Target, the bacterial iron donor protein CyaY: MEAESQYFARAKEAFTRIEAAFDQIDVDVVDCERTTSDVITMLFLNGVKCVVNTQRPTQQIWVASNAQAWHFAWDESASKWLDPRREGSELFDTLTRIVVTNASLELEF

Starting design, a 71-residue minibinder: SERERERQELARRFASRYTIGDAREYLEYYEREAREARRLNDSPEIIAMWEENRLIALAFLRELLRRARAA

Folding the sequences together gives this model.
Amino acid sequence: MEAESQYFARAKEAFTRIEAAFDQIDVDVVDCERTTSDVITMLFLNGVKCVVNTQRPTQQIWVASNAQAWHFAWDESASKWLDPRREGSELFDTLTRIVVTNASLELEF
Amino acid sequence: SERERERQELARRFASRYTIGDAREYLEYYEREAREARRLNDSPEIIAMWEENRLIALAFLRELLRRARAA
Repeated sequence: MEAESQYFARAKEAFTRIEAAFDQIDVDVVDCERTTSDVITMLFLNGVKCVVNTQRPTQQIWVASNAQAWHFAWDESASKWLDPRREGSELFDTLTRIVVTNASLELEF
Repeated sequence: SERERERQELARRFASRYTIGDAREYLEYYEREAREARRLNDSPEIIAMWEENRLIALAFLRELLRRARAA
């Protein structure tokens, strides 16, 4: 289906963008790995792990870290990954906050 | 439960996007990830994430099987 193909392309772009943000960051500060085509894992020096994964059946990107979880869906009008359950939290803003919280590092995605 | 009803509704709305084979593959994948997260003693929210992923995939598989039997 064309809509399913758009999801995979958008999710791939998001995952590539996440990986690229860590290219210049020392792994001793935060270890970001693409463990499968569907999973990125960030391990912070403080021992916290953040997992980002594709949720294919519902066409979402899910994030779990610091006792919280987000379910991001593509919002066509905003052209953003948003979680309406979390007052419209945006994927990359959320990841920025997670990295600030766990590594005191302001990272732009 | 309410979560179970929500998962069933998602499956009823979107299952036609996938085959039975797709749903089985997703279920097996999320089962492996849930098992690994427990083995590694990952934090509760990570384990819960993989479990919810698994339960959604299961709801999709059950809906697709239901449709195949009714056809």

The site spans a stretch of target β-sheet, including V39, K49, V51, N53, W62 and A64, the loop at N66 and A67, and a short helix bearing R56, P57 and T58. The binder meets it with three helices and their connecting loops. All structures and binding outcomes here are predictions from modeled interfaces, not measurements.

Each candidate is compared with the working design, the best one so far. Residues belong to the binder unless marked as the target's.

## Candidate 1

What does M49F do in helix 3?

Prediction: It is predicted to impair binding severely. M49 nestles against target V51, N53, W62 and A64, whereas the mutant has no reliable placement on the target. A rigid ring may not fit where flexible methionine does.

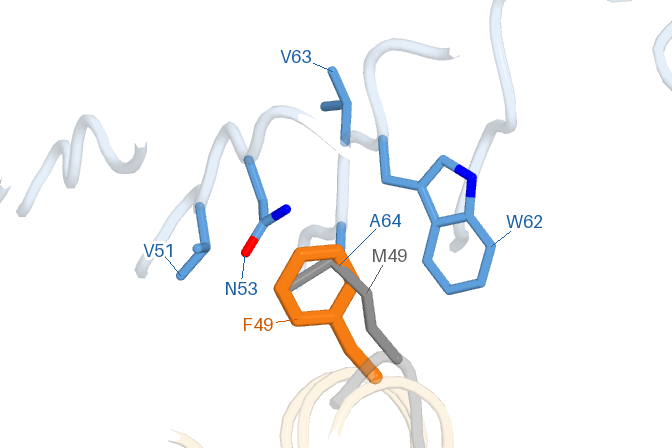
M49F near target V51, N53, W62 and A64, with the old side chain gray, the new one orange and target residues blue. Only one of the repeated predictions is pictured each time, with dashes for its possible hydrogen bonds; the discussion ignores those that don't recur across predictions.

## Candidate 2

How does R17D in helix 1 fare?

Prediction: Binding is expected to be impaired. R17 hydrogen-bonds to target Q59, while the shorter aspartate only grazes target Q59 and E4. Y29, Y30 and I56 also lose contacts. Reduced reach and a negative charge near a glutamate are plausible causes.

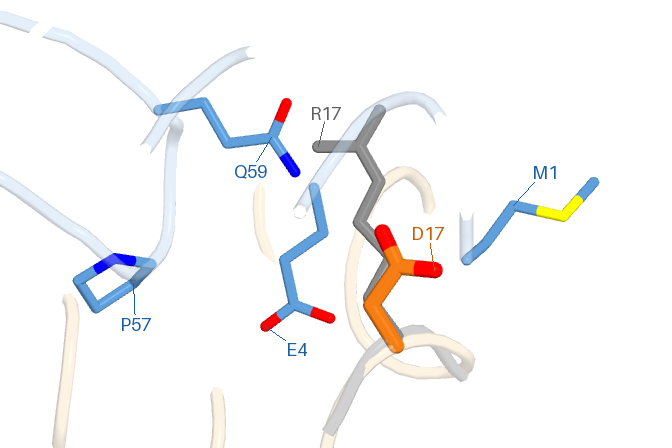
R17D with target E4, P57 and Q59.

## Candidate 3

What follows from Y26F/E33R in helix 2?

Prediction: The pair is predicted to improve binding. F26 packs against target R56 and P57 as tyrosine did, and R33 hydrogen-bonds to target T36, which glutamate hardly reached. The gain comes although Y18 and Y30 lose hydrogen bonds to the target backbone. Neither mutation can be credited alone, and both enter the working design.

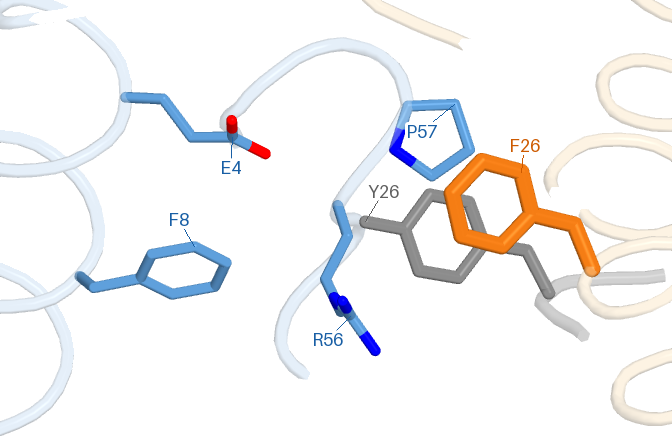
Y26F with target R56 and P57.

## Candidate 4

Does L10V/F14Y in helix 1 make a difference?

Prediction: Modeled binding is essentially unchanged. Valine retains little of leucine's contact with target T58, and either ring at position 14 merely brushes target P57. These positions seem peripheral, and the pair is not kept.

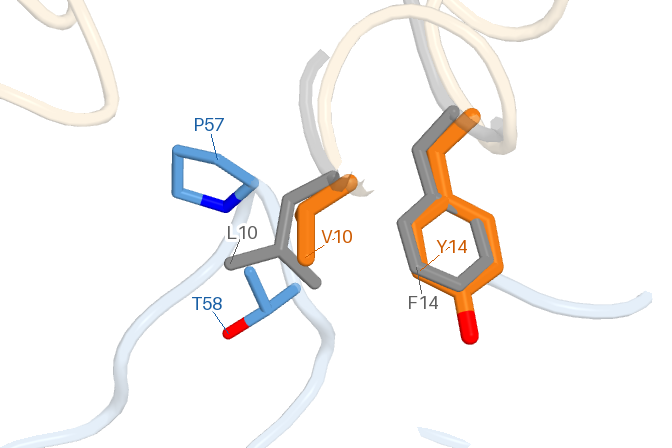
L10V/F14Y with target P57 and T58.

## Candidate 5

What happens with Y18F/E45G, in the first loop and helix 3?

Prediction: A large impairment of binding is predicted. F18 still rests on target P57 but lacks the hydroxyl that bonded to the backbone of target R56. E45 lay against target A64, S65 and A67 and hydrogen-bonded to the backbone of target N66 and A67; glycine makes only a backbone bond to target N66. New contacts from R17 and S43 do not compensate, and either mutation could be responsible.

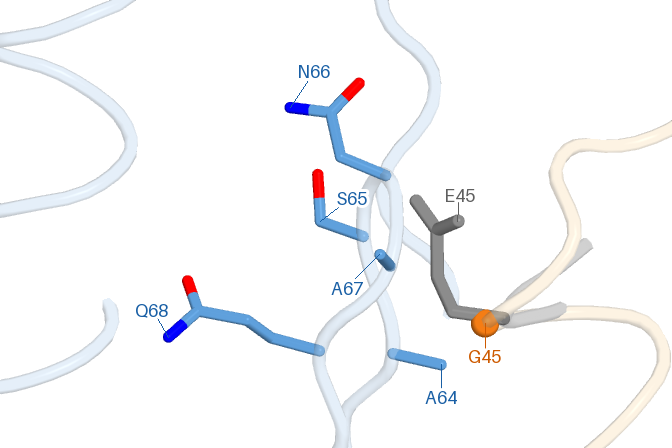
E45G with target A64, S65, N66 and A67.

## Candidate 6

What is the effect of W50K in helix 3?

Prediction: It is predicted to impair binding greatly. W50 covers target V39 and N53, and with lysine the model finds no convincing binding position. A slender, charged side chain probably cannot replace a broad ring on this patch of sheet.

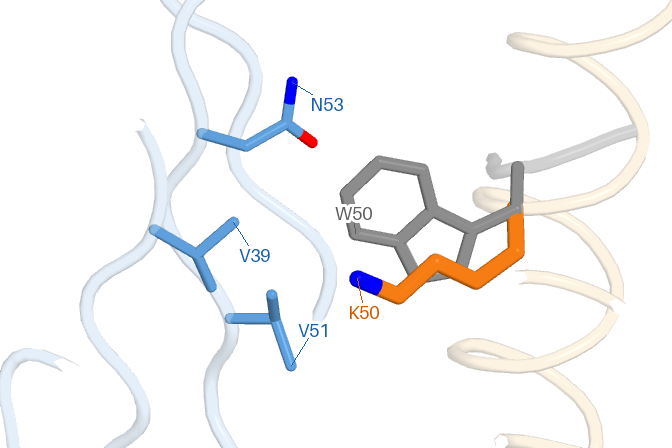
W50K with target V39, V51 and N53.

## Candidate 7

How does Y18E in the first loop compare?

Prediction: Computed binding is sharply impaired. Glutamate forms a salt bridge with target R56 but approaches the like-charged target E4. Tyrosine's backbone hydrogen bond and packing on target P57 disappear, and L10, Y30 and M49 shed contacts while W50 and N53 gain some. The salt bridge apparently cannot offset the repulsion and lost ring.

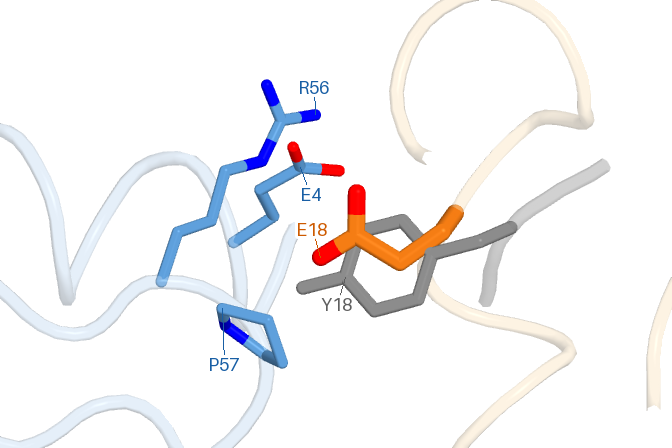
Y18E with target E4, R56 and P57.

## Candidate 8

What comes of F60W in helix 3?

Prediction: The mutation is predicted to impair binding. Both rings lie against target P57. Elsewhere, L10 leaves target T58 and N53 adds packing on target Q55. The bulkier ring may shift the helices, though the contacts give no clear explanation.

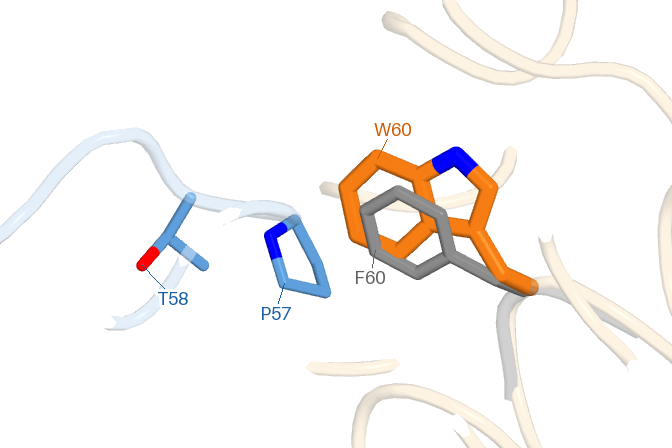
F60W with target P57 and T58.

## Candidate 9

Does L40E in helix 2 change anything?

Prediction: Expected binding stays about level. Glutamate forms a salt bridge with target K49, which leucine scarcely touched, and Y18 regains a bond to the backbone of target P57. D42 already pairs with that lysine, so a second partner may add little. The working design keeps L40.

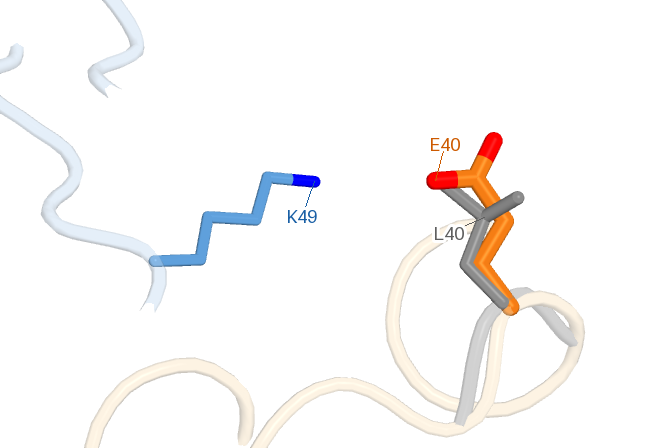
L40E with target K49.

## Candidate 10

How does F26W/N53T, in helices 2 and 3, perform?

Prediction: Together they are predicted to impair binding. W26 maintains packing on target R56 and P57. T53 contacts target Q55 and W62 but lacks asparagine's hydrogen bond to target Q55. Although Y18 and I56 gain contacts, that missing bond or the larger ring could account for the decline.

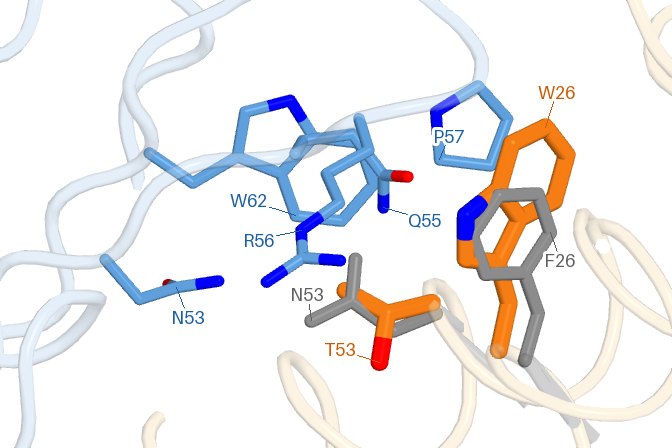
F26W/N53T with target Q55, R56, P57 and W62.

## Candidate 11

What does Y18A do in the first loop?

Prediction: Impaired binding is predicted. Alanine holds no lasting contact, giving up tyrosine's grip on target R56 and P57, although R17 and Y30 recover hydrogen bonds. The setback is smaller than with Y18E, suggesting that glutamate does harm beyond removing the ring.

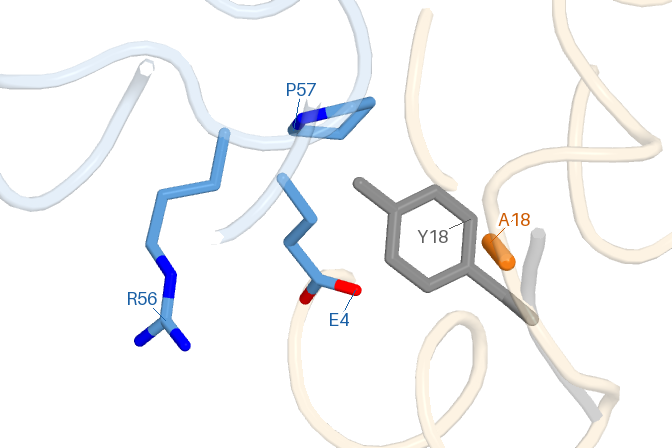
Y18A with target E4, R56 and P57.

## Candidate 12

What results from Y30L/M49F, in helices 2 and 3?

Prediction: Modeled binding is badly impaired. Y30 sat against target P57 and M49 against the sheet, but the double mutant cannot be placed with confidence. M49F did the same on its own, so this says little about Y30L.

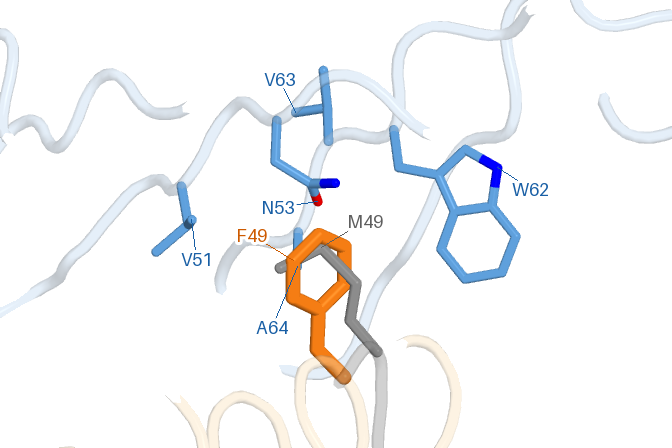
M49F with target V51, N53, W62 and A64.

## Candidate 13

What difference does E52Q make in helix 3?

Prediction: It is predicted to leave binding much as it was. Glutamine leans on target W62 just as glutamate did, and N53 adds packing on target Q55. Shape seems to matter more than charge here. E52 stays.

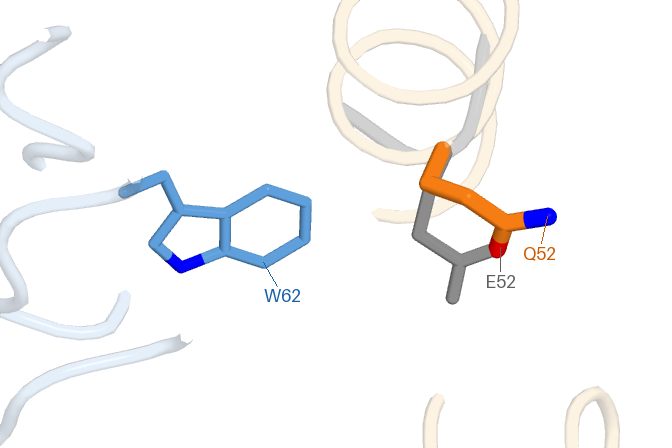
E52Q with target W62.

## Candidate 14

What about N53S in helix 3?

Prediction: This mutation is predicted to improve binding. Serine preserves the hydrogen bond to target Q55 while giving up packing on target W62. Y18 regains its bond to the backbone of target P57, and I56 reaches target T58. A smaller side chain that still makes the bond may let the helix settle closer. N53S joins the working design.

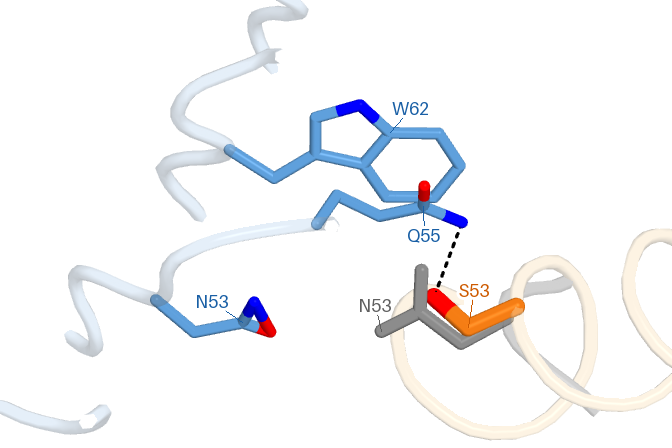
Binder mutation N53S with target N53, Q55 and W62.

## Candidate 15

How does F26S in helix 2 turn out?

Prediction: Binding is expected to be heavily impaired. Phenylalanine spanned target R56 and P57, whereas serine only skims the arginine. Y18 and D22 now pack on target R56, but D22 nears the like-charged target E4 and Y18 loses its bond to target P57. Position 26 appears to need nonpolar bulk.

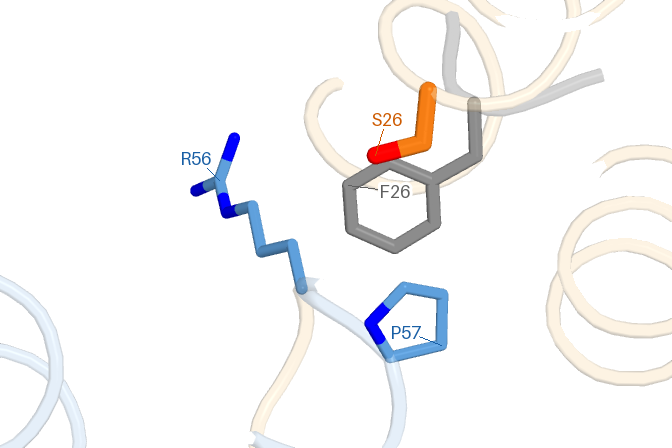
F26S with target R56 and P57.

## Candidate 16

What is the outcome of F26M/F60I, in helices 2 and 3?

Prediction: Computed binding holds roughly steady. M26 takes over the packing on target R56 and P57, I60 still meets target P57, and F14, R17 and Y18 add contacts. Sizeable nonpolar side chains can apparently stand in for both rings, at least together. The pair is not carried forward.

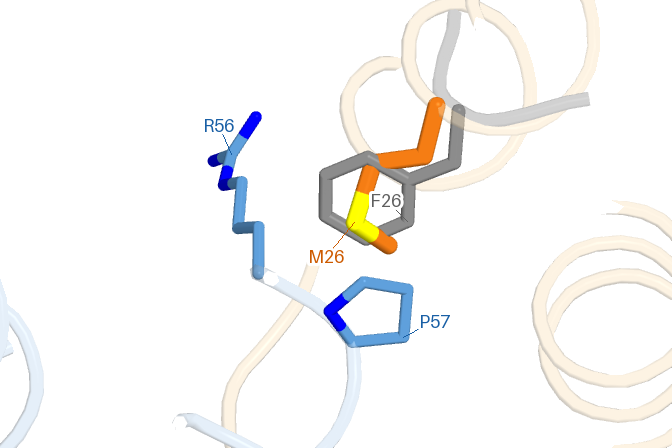
F26M with target R56 and P57.

## What the target wants

The best design overall is candidate 14, carrying Y26F/E33R/N53S and predicted to bind better than the start: SERERERQELARRFASRYTIGDAREFLEYYERRAREARRLNDSPEIIAMWEESRLIALAFLRELLRRARAA

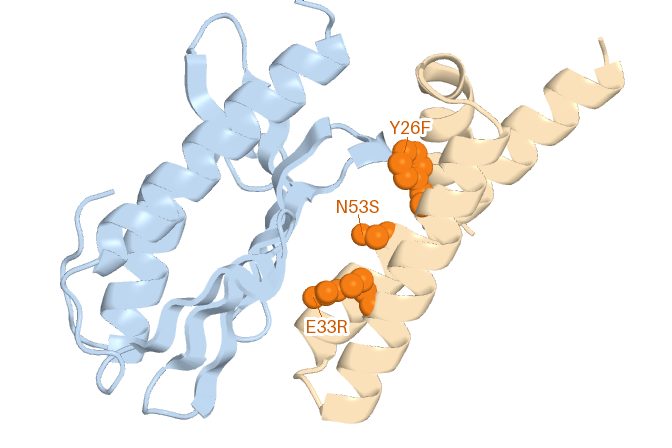
The whole final complex, with the target pale blue, the binder pale orange and side chains that differ from the start as orange spheres.

On the target's sheet, the predictions favor flexible M49 against target V51, W62 and A64, and broad W50 over target V39 and N53. Serine is preferred at binder position 53, where it hydrogen-bonds to target Q55. E45 engages the loop at target N66 and A67, and D42 pairs with target K49, though neither is tested alone.

Around target R56 and P57, the predictions favor tyrosine at position 18, supplying both packing and backbone hydrogen bonds, with substantial nonpolar side chains at 26 and 60. Phenylalanine serves at both, as does the methionine and isoleucine pair. R33 arrives with an improvement, but its bond to target T36 does not persist in the final model, so its role is uncertain.

The predictions argue against phenylalanine at 49, lysine at 50, serine at 26, tryptophan at 60, alanine at 18, and acidic residues at 17 or 18, near target E4. A second salt bridge to target K49 or a neutral side chain at 52 brings no clear predicted gain.